# Substitutions in a minibinder against signal peptidase I

The binder covers a largely nonpolar surface of signal peptidase I from Chloroflexota, made up of a helix near the start of the chain, several strands and a loop near the end. Its 86 residues form four helices. All structures and effects on binding reported here come from prediction, not from experiment.

Target sequence: MNNLLLFIKQFRLFNISGQSMLPILSDGDVVITTSRIDFFQRGSIIVFTHNSNKEILFVKRIIGLPTEILNCNESFENIIIDSDEIFVLGDNQLDSFDSRKYGPIKMDQVLGKIIFRVWPLNKFGLIK

Starting binder sequence: MDPAAAEAVVARMAKELFGDDGEDARAIVLRAFRIKVASSGLPPEEKAKLNAFLDNVEHGHWDDFGFDSPDDFVAAVREVFRERRQ

Folding the sequences together gives this model.
């Protein structure tokens, strides 16, 4: 009983705004997020915030996992991801404000993982 | 069923949503969608329309969503996912 309520409450609706996740997500897409993230997977698309009031939400793809070392080809800088951090990029890298500018984000900033699209109907279904 | 078994079922469902079995994950999301429709504040007529739509999605006929307009469909879906305050 309590577990069924937790199961259904994990799913939330989210409207996609902006261009940073093209081509996979377009402005105006309506998606379902899950708040249940047992562990973070590379390639997952997440919703997160930079502030505690949660008025501004961001959508990016996980590229770097905790404790990984990332190399920036042009800068030769190593980016070390802490045990409670993830490194995120927008799929539309030319038009995305992401970890390349603000560094890794904390896992507790993550509100959910995008898993399913409900609108538009010709794209209804799971999002890889 | 004991509480540990119930927790394992919920944890397994969450793992399946993030795992590599896309067919099972789709079924889980659609089941959750149906449960949310049933518990929503929508009028019975709109609940019936959404359940019919979800039945059609399983048979590949999702173009027939039963609402007068796309805006009405999206509004109904938003109400289904709205948290209720009792």
């Amino acid at each position: 009983m309590n577990n069924l309520l937790l199961f259904i409450k994990q799913f939330r609706l989210f409207n996609i705004s902006g261009q940073s996740m093209l081509p996979i997500l377009s402005d105006g897409d309506v998606v379902i997020t899950t708040s249940r993230i047992d562990f973070f997977q590379r390639g997952s698309i997440i919703v997160f915030t930079h502030n505690s009031n949660k008025e501004i939400l961001f959508v990016k793809r996980i590229i770097g996992l905790p404790t990984e070392i990332l190399n920036c080809n042009e800068s030769f800088e190593n980016i070390i991801i802490d045990s409670d951090e993830i490194f995120v990029l927008g799929d539309n890298q030319l038009d995305s404000f992401d970890s390349r500018k603000y560094g890794p984000i904390k896992m507790d900033q993550v509100l959910g993982k995008i898993i399913f699209r409900v609108w538009p109907l010709n794209k209804f279904g799971l999002i890889k | 069923m004991d509480p540990a078994a119930a927790e394992a079922v919920v944890a397994r469902m969450a793992k399946e949503l993030f795992g590599d079995d896309g067919e099972d994950a789709r079924a889980i999301v659609l089941r959750a969608f149906r449960i949310k429709v049933a518990s929503s504040g929508l009028p019975p007529e709109e609940k019936a329309k959404l359940n019919a739509f979800l039945d059609n999605v399983e048979h590949g006929h999702w173009d027939d969503f039963g609402f007068d307009s796309p805006d009405d469909f999206v509004a109904a879906v938003r109400e289904v996912f709205r948290e209720r305050r009792q």

Every substitution is in the binder, and each candidate is built from, and compared with, the best design so far.

## Glycine 22 to aspartate, alanine 32 to leucine, phenylalanine 73 to tyrosine

This candidate is inferior to the starting design by the score. In helix 2, Asp22 rests against target Leu126, which glycine only grazes, and Leu32 keeps alanine's contact with target Phe11. In helix 4, Tyr73 stays on target Trp119 and Leu121 and adds a hydrogen bond to the backbone of Val118. Binder Phe33 gains target Phe124, while binder Phe81 loses target Arg12. These contacts do not explain the decline.

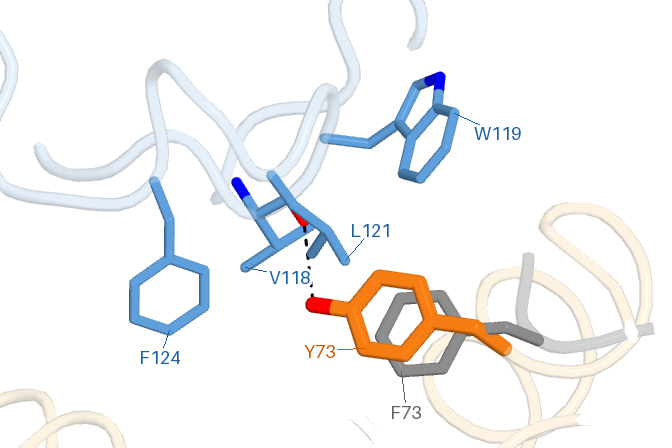
Phenylalanine 73 to tyrosine near target Val118, Trp119 and Leu121, with the old side chain gray, the new one orange and target residues blue. Each close-up shows one of several predicted models, with close polar atoms joined by dashes; the discussion ignores those that don't recur across predictions.

## Valine 29 to aspartate, phenylalanine 33 to tyrosine, lysine 36 to alanine

Computed binding goes down sharply, and no reliable complex emerges. All three positions are in helix 2. Aspartate puts a charge where Val29 meets target Phe116, and alanine cannot make the hydrogen bonds from Lys36 to the backbone of target Ile8 and Phe11. Either could be costly, while Phe33 has only a marginal contact to lose, with target Val118.

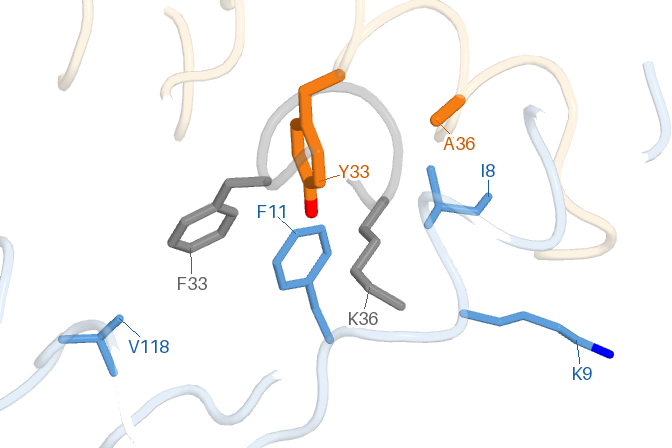
Phenylalanine 33 to tyrosine and lysine 36 to alanine, overlaid on the earlier pose near target Ile8, Phe11 and Val118.

## Lysine 15 to arginine, phenylalanine 18 to methionine, alanine 32 to proline

The candidate is predicted to bind much worse, and its placement is uncertain. Lys15 in helix 1 has no stable target contact, while loop residue Phe18 lies against target Arg36 and Ile37. Proline is a plausible culprit, since it may distort helix 2 where Ala32 meets target Phe11.

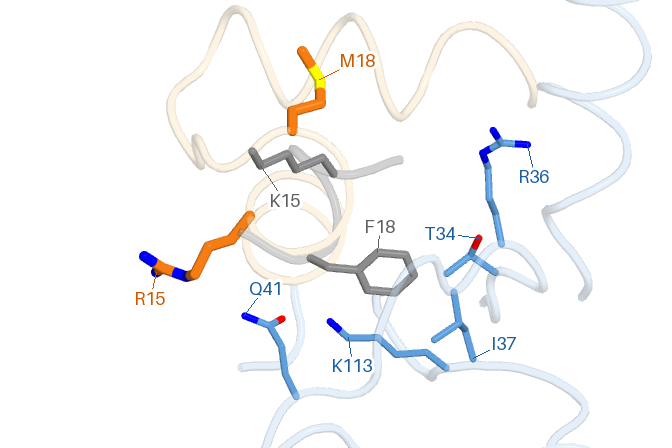
Phenylalanine 18 to methionine and lysine 15 to arginine, overlaid on the earlier pose near target Arg36, Ile37 and Gln41.

## Proline 3 to isoleucine, glutamate 7 to methionine, arginine 78 to aspartate

This set comes out far behind in the prediction, without a dependable binding position. In helix 1, Pro3 makes no lasting contact and Glu7 touches target Asn3. In helix 4, the long side chain of Arg78 lies against target Leu13, where a short, charged aspartate probably fits poorly.

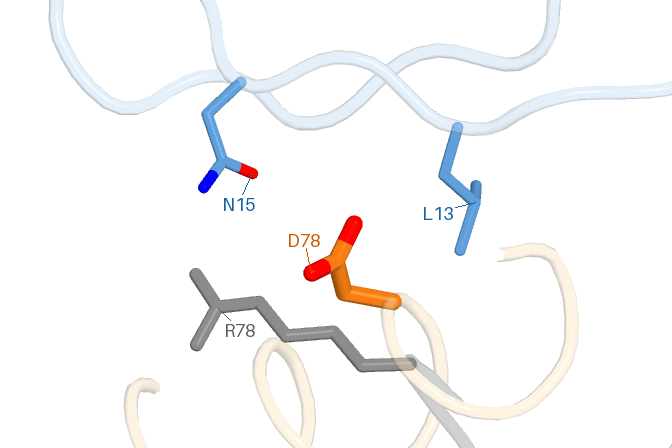
Arginine 78 to aspartate beside target Leu13 and Asn15.

## Phenylalanine 18 to arginine, glutamate 83 to proline

Computed binding goes up, and this candidate becomes the best design so far. Both positions are in loops. Arg18 gives up phenylalanine's contacts with target Arg36 and Ile37, and position 83 has no steady partner before or after. The binder shifts: Ile35 gains target Leu4, while Val10 and Met13 leave target Asn3 and Phe7. The gain may reflect this repositioning, since neither new side chain holds onto the target.

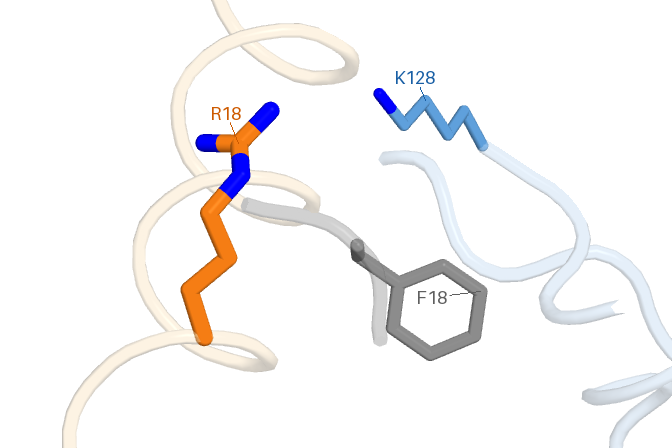
Phenylalanine 18 to arginine, with the old binder overlaid on the new pose and target Lys128 drawn.

## Valine 29 to threonine, tryptophan 62 to phenylalanine, valine 74 to leucine

The prediction is essentially unchanged, so these substitutions are not kept. Thr29, similar in shape to valine but more polar, stays on target Phe116. Loop residue 62 moves from target Leu121 to Phe124, and Leu74 in helix 4 remains on target Trp119. The pose shifts, and binder Pro83 reaches target Arg12.

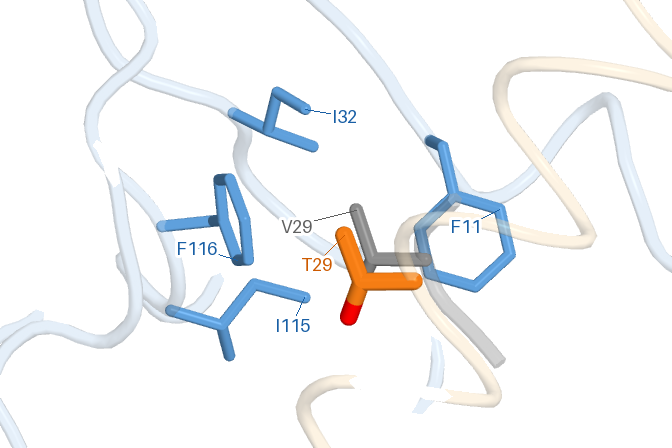
Valine 29 to threonine among target Phe11, Ile32, Ile115 and Phe116.

## Glutamate 16 to leucine, phenylalanine 73 to aspartate, arginine 78 to leucine

By the score this candidate is far inferior, and it has no trustworthy pose. Glu16 in helix 1 only brushes target Gln41, so the larger losses probably lie in helix 4. Aspartate replaces a ring lying against target Trp119 and Leu121 with a charge. Leucine cannot supply the hydrogen bond that Arg78 makes to target Asn15 at this stage.

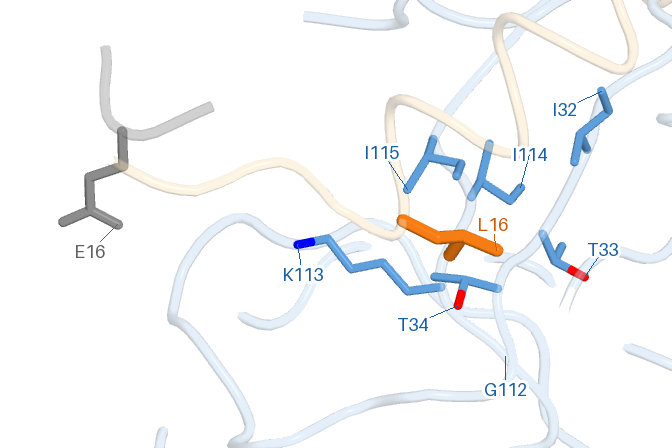
Glutamate 16 to leucine, overlaid on the earlier pose near target Thr33, Thr34 and Lys113.

## Alanine 14 to methionine, tryptophan 62 to phenylalanine, valine 74 to leucine

The candidate comes out ahead in the prediction, and all three substitutions are carried forward. Met14 in helix 1 lightly touches target Phe7 and Arg36, where alanine has no steady contact. Phe62 again moves to target Phe124, and Leu74 stays on Trp119. As the pose shifts, binder Met13 regains target Phe7 and Arg78 loses its bond to target Asn15. Since Phe62 and Leu74 give no net gain alongside Thr29, the difference may come from adding Met14, keeping Val29, or both.

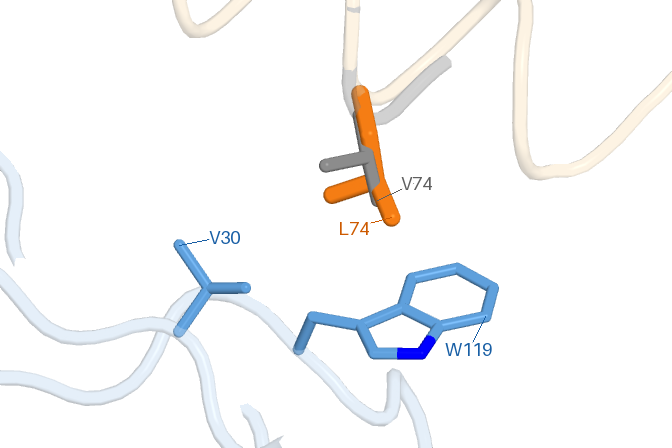
Valine 74 to leucine beside target Val30 and Trp119.

## Arginine 18 to serine, lysine 36 to histidine

This pair is predicted to bind worse. Ser18 just reaches target Arg36. His36 still lies against target Ile8 and Phe11 and bonds to the Ile8 backbone, but loses lysine's hydrogen bond to Phe11, perhaps because it is shorter and stiffer. Binder Ile28 and Phe81 also lose target Phe7 and Arg12. Gains elsewhere, including the restored bond from Arg78 to target Asn15, do not compensate.

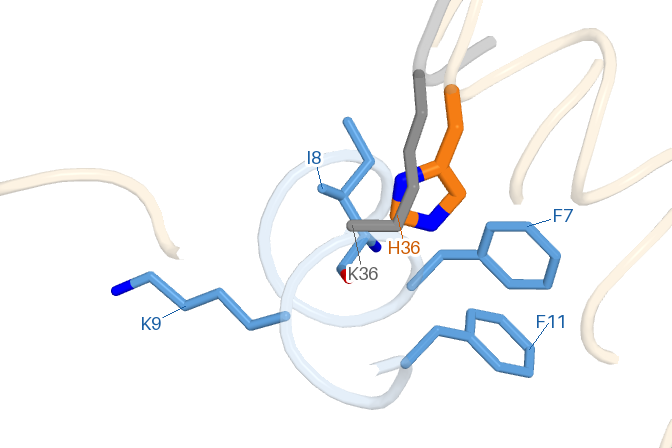
Lysine 36 to histidine near target Phe7, Ile8, Lys9 and Phe11.

## Arginine 26 to tyrosine, valine 29 to threonine, alanine 52 to threonine

Computed binding goes down. Tyr26 in helix 2 extends arginine's contact with target Leu126 to Phe116 and Gly125. Thr29 stays on target Phe116, and position 52 in helix 3 remains without a steady partner. Although Lys36 is unchanged, it loses its bond to the backbone of target Phe11, which may outweigh the broader packing.

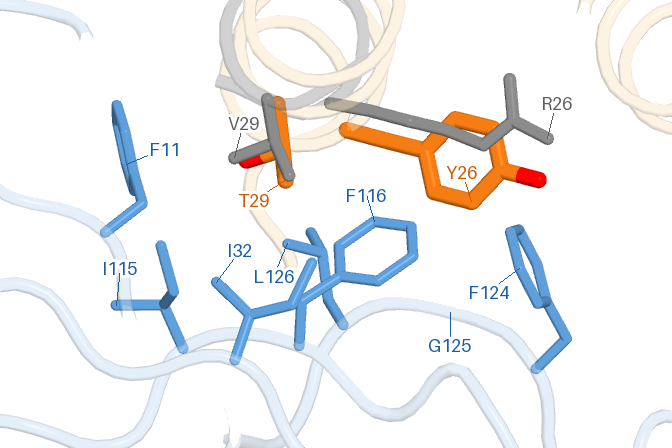
Arginine 26 to tyrosine and valine 29 to threonine near target Phe116, Gly125 and Leu126.

## Valine 10 to threonine, lysine 36 to threonine, proline 70 to alanine

The score marks this candidate as inferior. Thr36 touches only target Ile8 and makes neither of lysine's backbone hydrogen bonds, a likely cost of its short reach. Ala70 in helix 4 keeps proline's contact with target Trp119. In helix 1, position 10 trades target Asn3 and Leu4 for Phe7 and Arg36. That helix gains other contacts, but binder Ile28 and Ile35 in helix 2 lose target Phe7 and Ile8.

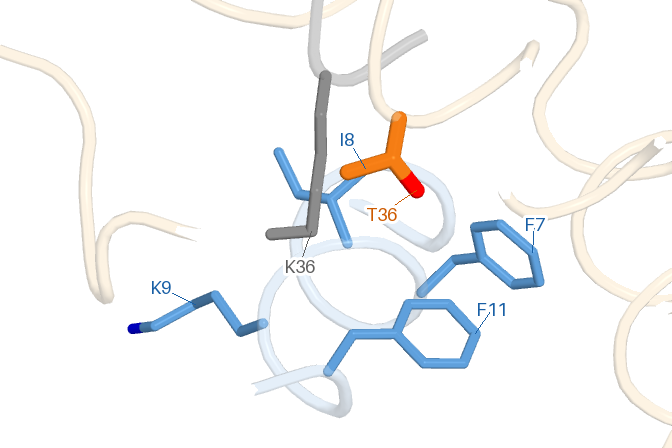
Lysine 36 to threonine near target Phe7, Ile8, Lys9 and Phe11.

## Isoleucine 35 to tyrosine, lysine 36 to methionine, phenylalanine 73 to leucine

Predicted binding falls steeply, leaving no credible arrangement of the complex. Methionine approaches lysine in length but lacks the amino group that bonds to the target backbone. Tyrosine adds bulk where Ile35 meets target Ile8, and leucine removes the ring against target Trp119 and Leu121. Their separate effects are unresolved.

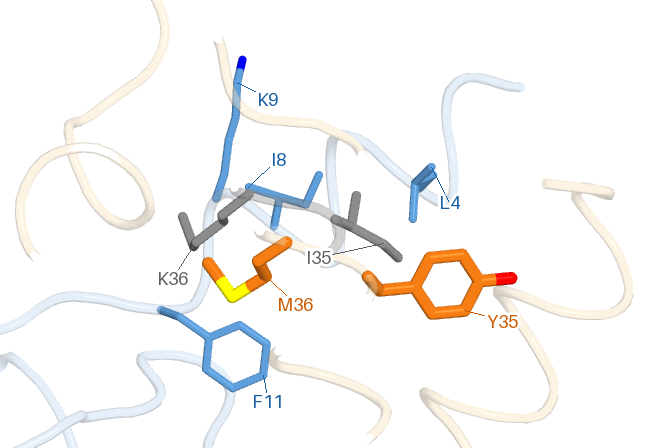
Lysine 36 to methionine and isoleucine 35 to tyrosine near target Leu4, Ile8 and Phe11.

## Glycine 22 to aspartate, alanine 25 to aspartate, alanine 32 to leucine

These helix 2 substitutions come out far behind in the prediction. Asp22 forms a salt bridge with target Lys128, but both aspartates sit against nonpolar target Leu126. Leu32 still meets target Phe11, while binder Met13 and Ile28 lose target Phe7 and Lys36 loses its bond to Phe11. The larger leucine may push the helix out of position, despite new packing by binder Met14 and Phe33.

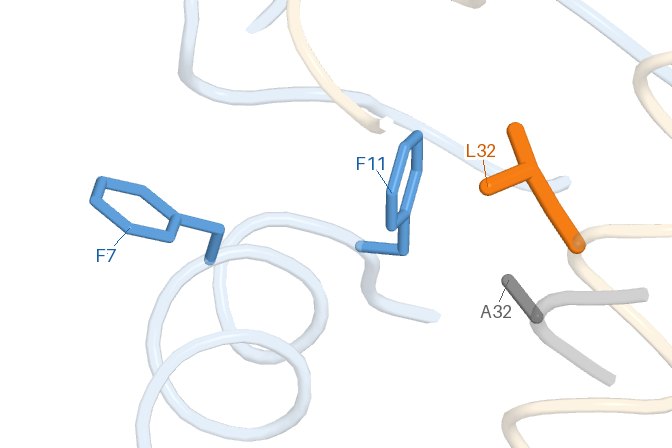
Alanine 32 to leucine beside target Phe7 and Phe11.

## Alanine 32 to glycine, phenylalanine 53 to aspartate, arginine 78 to glutamine

A large drop in computed binding follows. Without alanine's methyl group, Gly32 only skims target Phe7, Ile8 and Phe11. Asp53 in helix 3 abandons phenylalanine's contacts with target Leu121 and Phe124, whereas Gln78 stays on Leu13. Binder Val29 gains target Ile115, but Phe62 loses target Phe124 and Lys36 loses its bond to Phe11. Weaker nonpolar packing at both patches probably contributes.

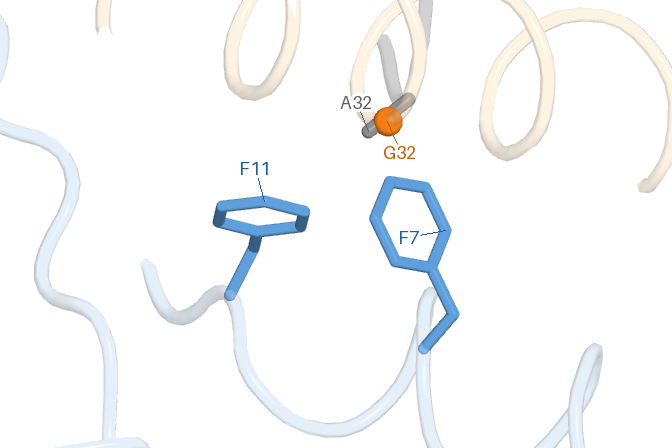
Alanine 32 to glycine beside target Phe7 and Phe11.

## Valine 10 to serine, leucine 30 to phenylalanine, valine 57 to alanine

This candidate is superior by the score and becomes the best design so far. Ser10 gives up valine's contacts with target Asn3 and Leu4. Phe30 in helix 2 keeps leucine's partners, target Phe116 and Phe124, and Ala57 in helix 3 still touches Phe124. A ring may fit these aromatic residues better, with the smaller alanine making room, but no substitution is isolated here.

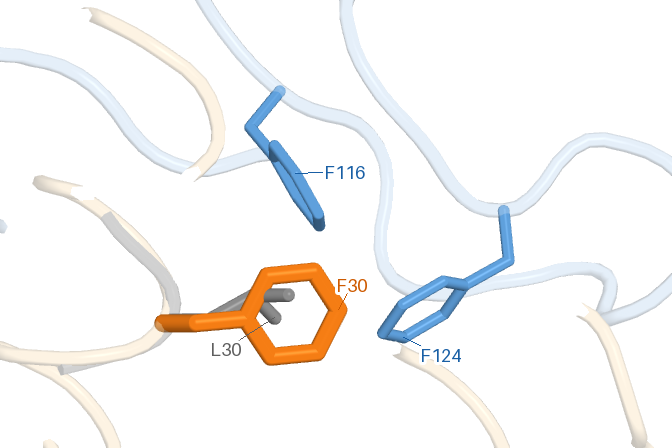
Leucine 30 to phenylalanine beside target Phe116 and Phe124.

## Valine 29 to threonine, alanine 32 to leucine, phenylalanine 33 to methionine

The candidate is predicted to bind far worse. Met33 lies against target Ile32, Phe116 and Phe124, where phenylalanine only grazes Ile32 and Val118. Thr29 keeps target Phe116 but loses Ile115, and Leu32 keeps Phe7 and Phe11. The pose shifts, separating binder Ile28 from target Phe7 and Lys36 from Phe11. Crowding at position 32 is again a possible cause.

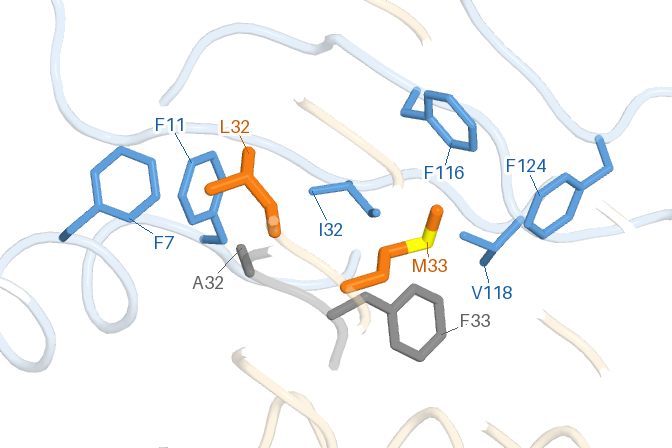
Phenylalanine 33 to methionine and alanine 32 to leucine near target Phe7, Phe11, Ile32 and Phe116.

## Valine 77 to phenylalanine, arginine 78 to tyrosine, phenylalanine 81 to glutamine

This helix 4 set is greatly inferior by the score, and its position on the target is unresolved. Val77 and Arg78 both meet target Leu13, where two added rings may not fit. Polar glutamine also replaces the ring that spans target Phe11, Arg12, Leu13 and Ile32.

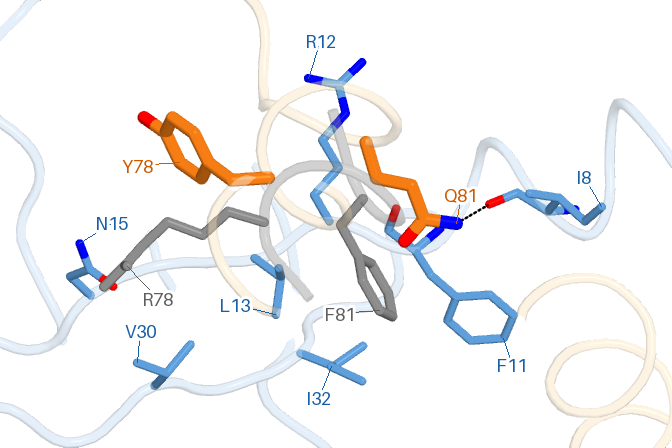
Phenylalanine 81 to glutamine and arginine 78 to tyrosine near target Phe11, Arg12, Leu13 and Ile32.

## The final design and what the target favors

The best design overall carries Ser10, Met14, Arg18, Phe30, Ala57, Phe62, Leu74 and Pro83. It is predicted to bind far better than the starting design, and its interface is modelled with confidence.

Final binder sequence: MDPAAAEAVSARMMKELRGDDGEDARAIVFRAFRIKVASSGLPPEEKAKLNAFLDNAEHGHFDDFGFDSPDDFLAAVREVFRPRRQ

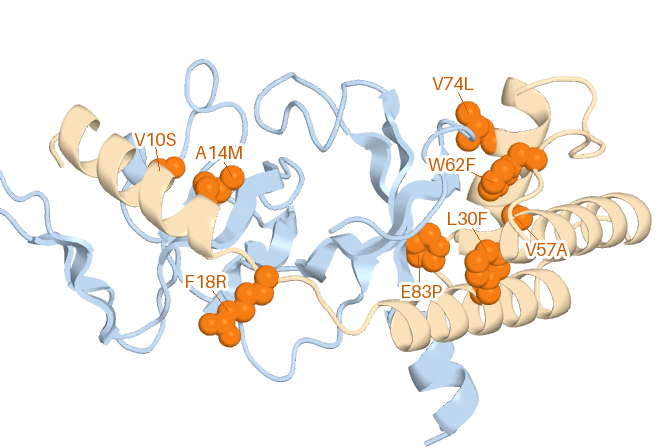
The final complex, with the target pale blue, the binder pale orange and side chains that differ from the start as orange spheres.

The predictions favor a broad nonpolar interface built on helices 2, 3 and 4, with a polar anchor at binder position 36. Lysine there reaches the backbone of target Ile8 and Phe11, and every candidate that replaces it or loses the Phe11 bond falls behind. Nearby, binder Ile28, Ile35 and a small Ala32 fit against the target's helix and Phe11.

Aromatic and aliphatic side chains cover the rest. Binder Val29 meets target Ile115 and Phe116, while Phe30, Phe53, Ala57 and Phe62 gather around target Phe124. Binder Pro70, Phe73 and Leu74 cover target Trp119, and Val77, Arg78 and Phe81 cover target Leu13. The starting contacts of binder positions 10 and 18 appear dispensable.

Because substitutions come in groups, the cautions are inferences. The predictions disfavor aspartate against nonpolar patches, leucine, glycine or proline at position 32, and loss of the rings at positions 53, 73 and 81. An added hydrogen bond, salt bridge or packing contact is not enough to improve computed binding when helix 2 loses its hold near target Phe7 and Phe11.